Side-chain chemistry of a minibinder against acyl-protein thioesterase 1

An exposed β-strand poses a double chemical problem: its backbone amides and carbonyls need hydrogen-bond partners, while the nonpolar side chains around it need shelter from water. The site considered here, on acyl-protein thioesterase 1 from Eurotiomycetidae, presented such a strand, flanked by helices bearing both hydrophobic and charged residues.

Target sequence: MSPSKKSYPEPLVVPPLSPAEHTHTFIILHGRGSNAERFGLELLRSGNLSARLPTVKFIFPTASKRRSRILKKISINQWFDNYSLEDPGQRTELQIDGLCETGAFLRELIEREV

Starting 64-residue minibinder: MPKRITVIKVNEKNNIVGVLSFRPDDDDDSIEEILRGYSGPTELEIALMRILRAELRELRRRRR

The predicted pose of the binder on its target:
């Protein structure tokens, strides 16, 4: 199954400072309405994460834009849409396409990392 | 090639809402188990997660 077609921006990739000792890759998915640069650069800067975690590669992908039901169909970066933020289990059948697209994207991203 | 890949999802309030961790050379015929959650941490991963959680808390405070 390959729901190909959603165009995803290039992820923000931060190599480990100690690449000979690359132990972990952290793929960190931003919250609804953000993006890799807004979230990832601020997190890296405020925490000095690369120096504190020199064997870790960080990957911050950006979700595709998709319509937000909560924001009256304005398109935002989100991995899947929610019917309600207060009850995220409500109407979860509406999230299936987004979850499948996100899963396929993550699988491809992980496969490139391996 | 890393020894472990960890996927972390954060919500719009900068809380961690999902963690998935695995070794790249693991058999992947159970994607449900991988997606279902955290398979148990290495000691380095515990340290990384503690640091990350602390920084996400700080990011939340600064958004106020």
């Amino acid at each position: 199954m390959s729901p190909s077609k959603k165009s995803y921006p290039e992820p923000l990739v931060v190599p480990p400072l100690s690449p000979a000792e690359h132990t972990h890759t952290f793929i960190i998915l931003h919250g609804r309405g953000s993006n890799a640069e807004r979230f990832g650069l601020e997190l890296l800067r405020s925490g000095n994460l690369s120096a504190r975690l020199p064997t870790v590669k960080f990957i911050f992908p950006t979700a595709s834009k998709r319509r937000s039901r909560i924001l009256k169909k304005i398109s935002i970066n989100q991995w899947f849409d929610n019917y309600s933020l207060e009850d995220p289990g409500q109407r979860t059948e509406l999230q299936i396409d987004g979850l499948c697209e996100t899963g396929a994207f993550l699988r491809e991203l992980i496969e490139r990392e391996v | 090639m890393p020894k472990r890949i960890t996927v972390i999802k954060v919500n719009e309030k900068n809380n961690i809402v999902g963690v998935l961790s695995f070794r790249p050379d693991d058999d992947d015929d159970s994607i449900e188990e991988i997606l279902r959650g955290y398979s148990g941490p290495t000691e380095l991963e515990i340290a990384l997660m503690r640091i990350l959680r602390a920084e996400l808390r700080e990011l939340r405070r600064r958004r106020r």

All structures and outcomes were computed, and none was measured experimentally. In the starting model, the binder's first strand paired with the target backbone from T23 to G31, while its helix lay against target H24, F26, F39, L43 and L53. Each variant carried one binder mutation, made in the best design so far and compared with it.

(1) E43P replaced a helix glutamate that had no persistent contact with the target. Predicted binding was essentially unchanged, and the mutation was not kept. Proline made no lasting contact either, and was probably tolerated because the start of a helix does not need its backbone NH.

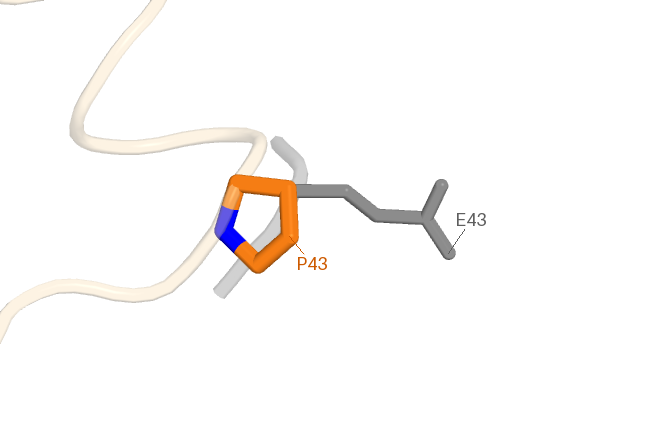
E43P is shown with the old side chain gray and the new one orange; target residues, blue in close-ups, are too distant to appear here. Only one of the repeated predictions is pictured each time, with dashes for its possible hydrogen bonds; the text follows the consensus of the predictions, so the two can differ.

(2) V7E altered a strand valine that rested against target I27 and L29. The modelled interface deteriorated sharply, and the binder could no longer be placed reliably. Burying a carboxylate against these aliphatic side chains would probably strip away its water without offering a compensating charge.

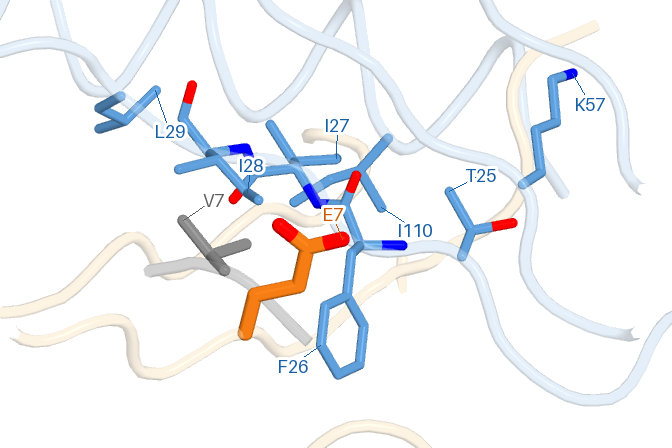
V7E is overlaid on the earlier pose, near target I27, L29 and I110.

(3) I8N changed an isoleucine that touched target F26 and I28 and made backbone hydrogen bonds with I27 and L29. The variant was a poorer predicted binder. Asparagine kept those bonds and the I28 contact but lost F26. Its polar amide was presumably ill suited to the nonpolar surroundings, even with strand pairing intact.

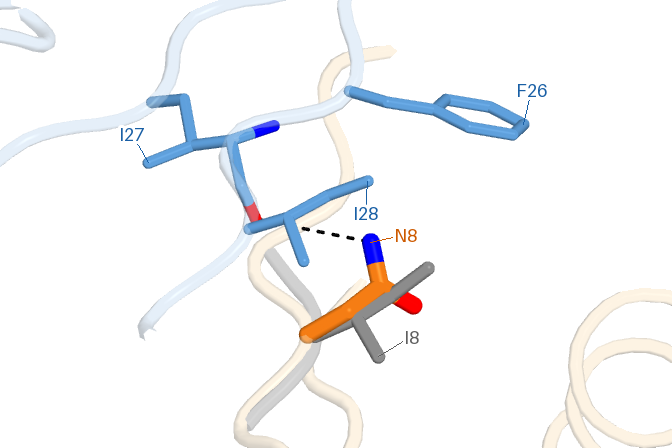
I8N is shown with target F26, I27 and I28.

(4) V7Y put an aromatic ring in place of the valine lying against target I27 and L29. Predicted binding was reduced. Tyrosine retained I27, reached target L106 and I110, and hydrogen-bonded to the L106 backbone, but gave up L29. Despite its added contacts, it may have been too bulky for a space that valine fitted closely.

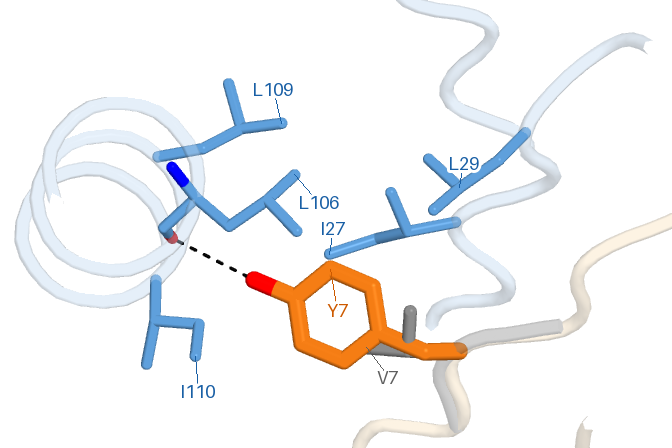
V7Y is shown among target I27, L29, L106, L109 and I110.

(5) E45D shortened a helix glutamate that leaned on target H24. The modelled interface improved greatly, and this became the best design so far. Aspartate itself only grazed target F80, but the pose shifted: binder L44 left target H24, and binder L48 moved from target F26 to F80, L99 and T102. Binder E12 also gained a salt bridge to target R32, and binder N14 met target F39. The benefit probably arose from this rearrangement, although the contacts did not reveal why removing one methylene group caused it.

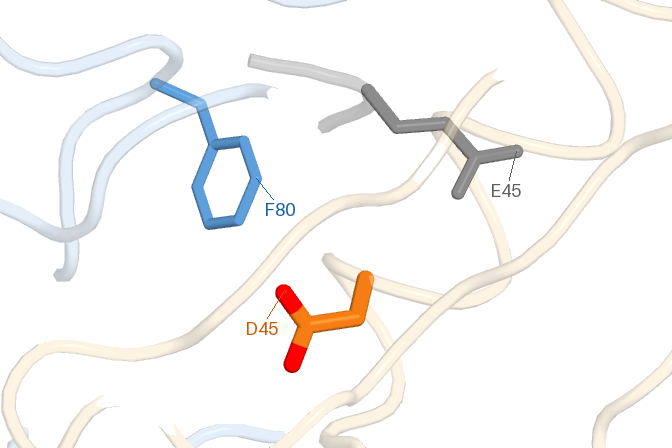
E45D is shown beside target F80, with the old binder overlaid on the new pose.

(6) L48K replaced the helix leucine now seated against target F80, L99 and T102. The mutation was predicted to destabilize the complex. The pose shifted again, placing lysine by target H24, F26, L53 and V56, much like the starting arrangement, and binder E12 lost its salt bridge. The largely hydrophobic patch around target F80 probably could not accommodate a charged amine.

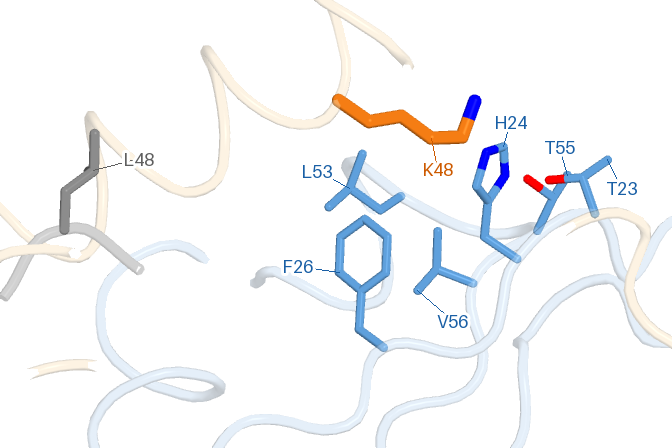
L48K is shown near target H24, F26, L53 and V56, with the old binder overlaid on the new pose.

(7) R62E reversed the charge of a helix arginine lying near the likewise positive target R107. Predicted binding improved, and the mutation was carried forward with E45D. Glutamate formed a salt bridge to R107, and binder L59 gained contact with the same arginine. Replacing repulsion with attraction may have helped, though the new carboxylate also approached target E111, which could offset the benefit.

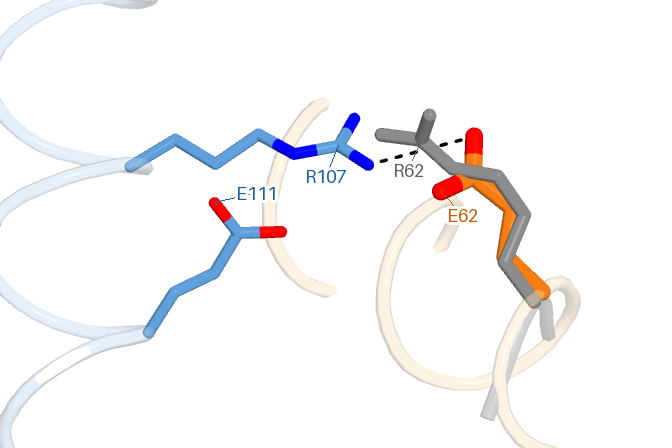
R62E is shown with target R107 and E111.

(8) N11F changed a loop asparagine that only brushed target G31. The result was a much poorer predicted binder. Phenylalanine found no stable partner, and binder N14 lost its contact with target F39. The loop may have depended on asparagine's conformational preferences, but the contacts hardly explained so large an effect.

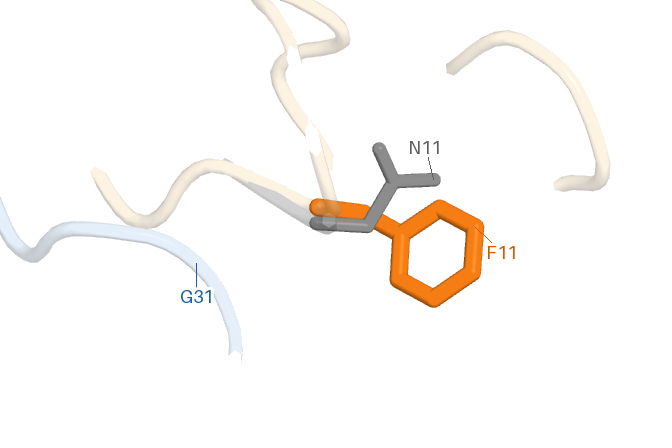
N11F is shown beside target G31.

(9) P41L replaced a proline in the loop before the helix, which had no sustained contact with the target. The mutation was predicted to stabilize the complex, making E45D+R62E+P41L the best design so far. Leucine did not engage the target either, and no contacts changed elsewhere, leaving the gain unexplained. A freer backbone might have let the helix settle better.

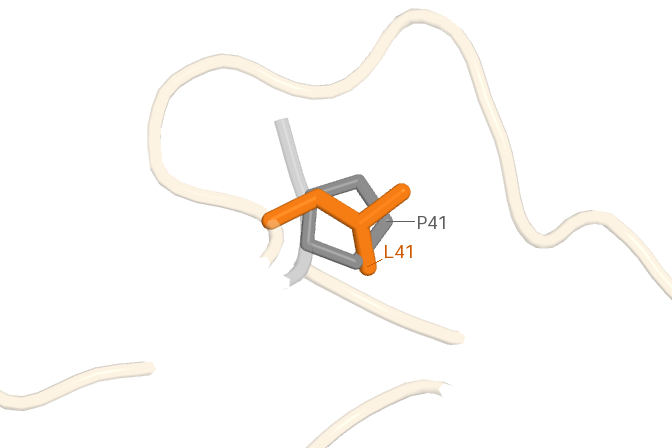
P41L is shown with no target residue near enough to draw.

(10) I8V trimmed the strand isoleucine, which now touched target I28 while pairing with the I27 and L29 backbone. The modelled interface was about as good as before, and isoleucine was retained. Valine preserved the hydrogen bonds but lost I28, and binder V7 lost target I27. Set beside I8N, this suggested that a nonpolar, strand-favoring residue mattered more here than any particular side-chain contact.

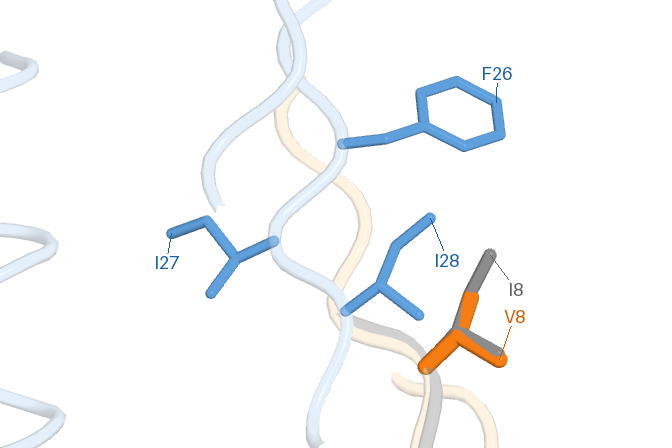
I8V is shown with target F26, I27 and I28.

(11) V7R substituted arginine for the valine contacting target I27 and L29. Predicted binding was greatly reduced, and no dependable pose emerged. With both charges and a large aromatic ring disfavored, this position appeared to need a compact hydrophobic residue.

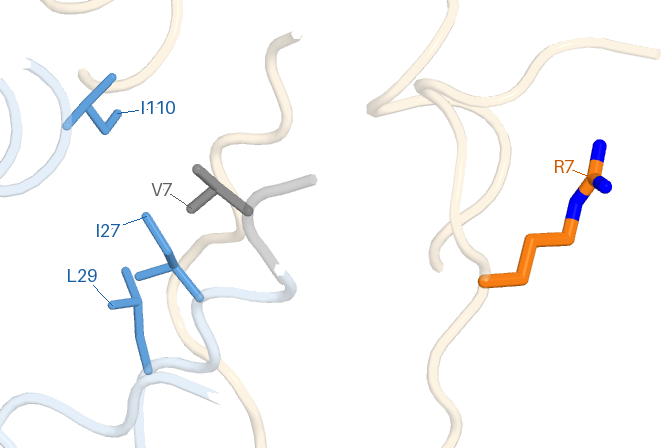
V7R is overlaid on the earlier pose, near target I27, L29 and I110.

(12) L59R changed a helix leucine lying against target R107 and E111. The modelled interface deteriorated. Arginine formed a salt bridge to E111 but brought its positive charge close to R107, which lost its bridge to binder E62. Leucine probably suited this mixed-charge surface because it could cover the aliphatic stems of both residues without repelling either.

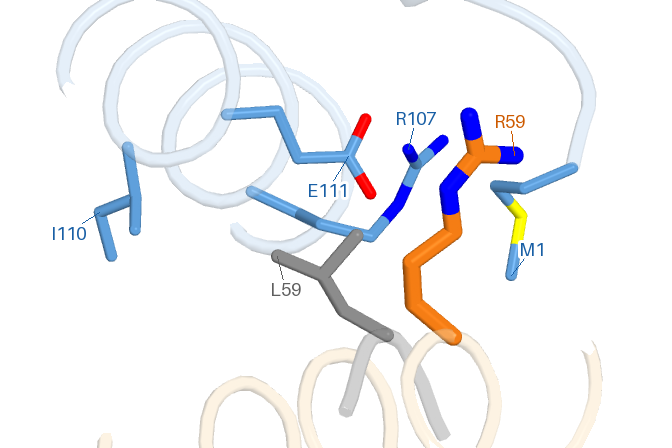
L59R is shown near target R107, I110 and E111.

(13) E55D shortened a helix glutamate that both lay against target R107 and formed a salt bridge with it. This variant was a poorer predicted binder. Aspartate still touched R107 but lost the bridge, and binder L44 parted from target N82. The charge was the same, so glutamate's longer reach was the likely difference.

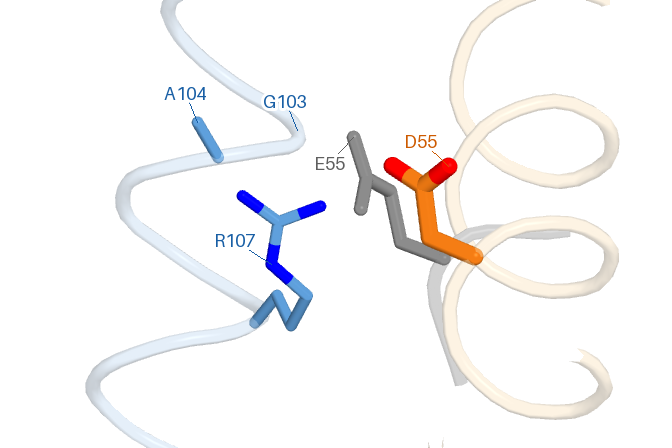
E55D is shown with target G103, A104 and R107.

(14) V10I enlarged a strand valine that touched target H30 and F39 and hydrogen-bonded to the L29 backbone. Predicted binding was effectively unchanged, so valine stayed. Isoleucine kept these interactions and added packing against target I28 and L29, suggesting that there was room for another carbon but little need for it.

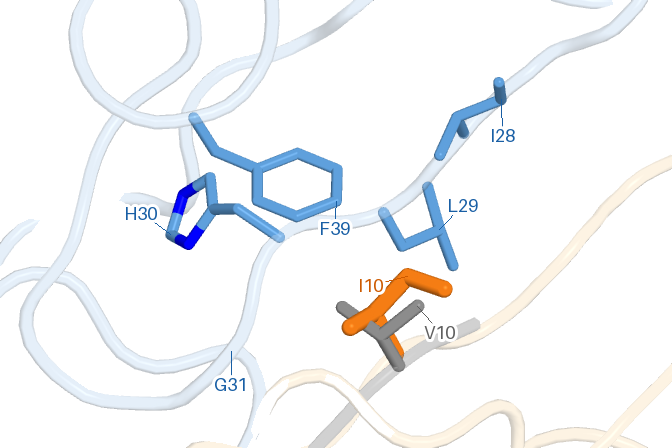
V10I is shown among target I28, L29, H30 and F39.

(15) R4K exchanged a strand arginine that rested on target H24 and paired with the T23 and T25 backbone. The modelled interface neither improved nor deteriorated appreciably, and arginine was kept. Lysine reproduced the same contacts, probably because they required only the main chain and a long aliphatic stem.

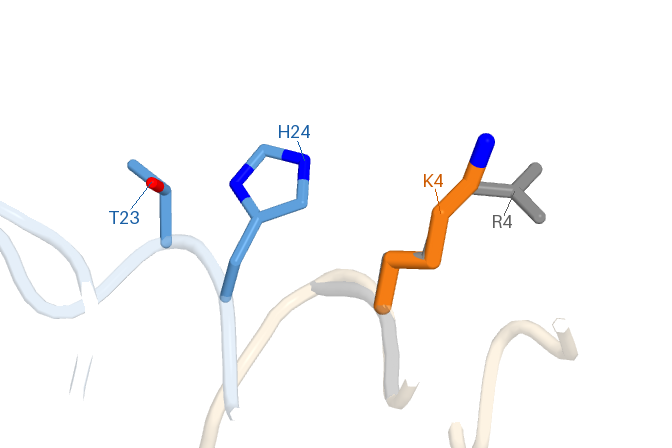
R4K is shown with target T23 and H24.

(16) E62R restored the original arginine in place of the glutamate that bridged to target R107 and lay near E111. Predicted binding was about the same, and glutamate remained. Arginine lost the bridge and again faced R107, but the repulsion from E111 disappeared. The contacts did not explain why R62E had helped while its reversal, now alongside P41L, was neutral; the bridge's value may have been modest or dependent on context.

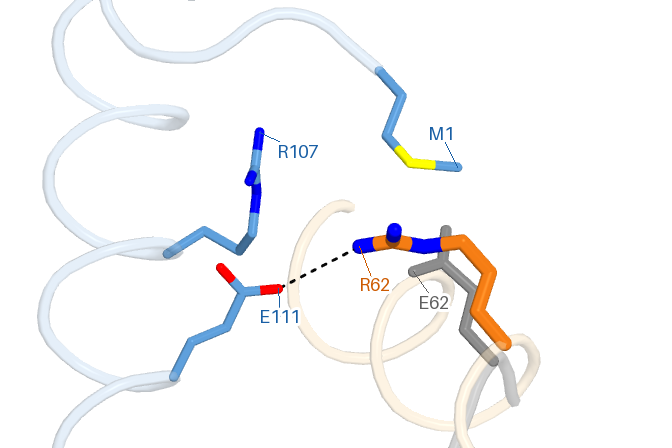
E62R is shown near target R107 and E111.

(17) K9R replaced a strand lysine nestled against target L29, W79 and F80. The mutation was predicted to destabilize the complex severely. Arginine kept L29 and F80 but lost W79 and approached the positive target R32. Binder E12, E43 and L44 also lost packing against target R32, G89 and N82, respectively. The broader guanidinium group probably fitted poorly and carried its charge too near R32.

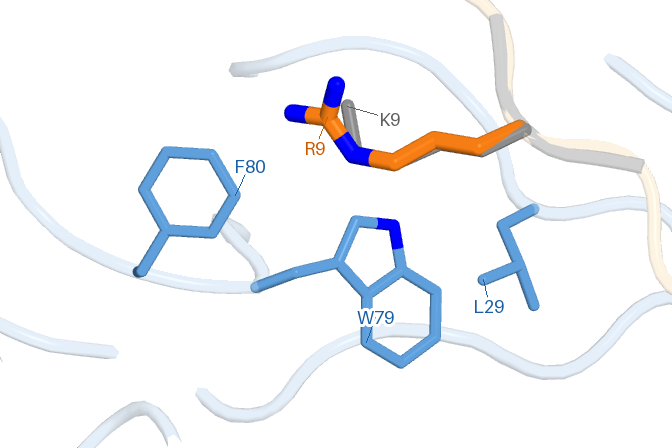
K9R is shown with target L29, W79 and F80.

The best design overall was P41L+E45D+R62E, a far better predicted binder than the starting design, with a confidently modelled interface.

Final sequence: MPKRITVIKVNEKNNIVGVLSFRPDDDDDSIEEILRGYSGLTELDIALMRILRAELRELRRERR

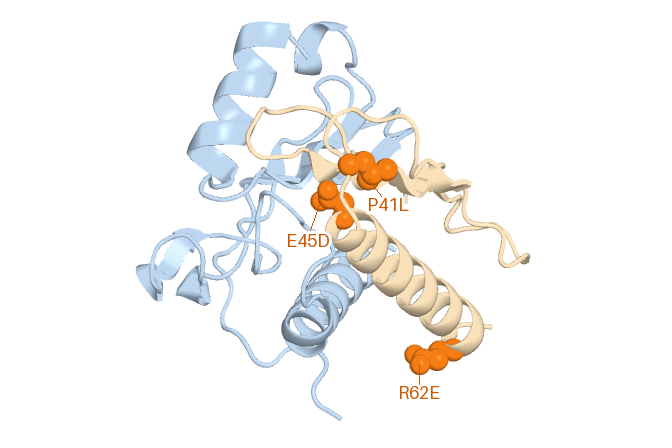
The final complex is shown with the target pale blue, the binder pale orange and the side chains of P41L+E45D+R62E as orange spheres.

Taken together, the predictions favored a binder whose residues 3 to 10 paired with the target backbone from T23 to L29. Along this stretch they favored compact valine at position 7, valine or isoleucine at 8 and 10, and lysine rather than arginine at 9, against target W79 and F80. Position 4 accepted either basic residue.

The binder helix was best placed along target F80 and the target helix bearing L99 to E111, a pose that appeared with aspartate at binder position 45. There, the models preferred leucine at binder positions 48 and 59, and glutamate at 55 to reach target R107; support for glutamate at 62 was mixed. Binder residues with little or no contact mattered too, with leucine preferred at 41 and asparagine at 11. The predictions argued against charge at 7 or 48, aromatic bulk at 7 or 11, a polar amide at 8, a shorter acid at 55, and arginine at 9 or 59, where it approached a target arginine.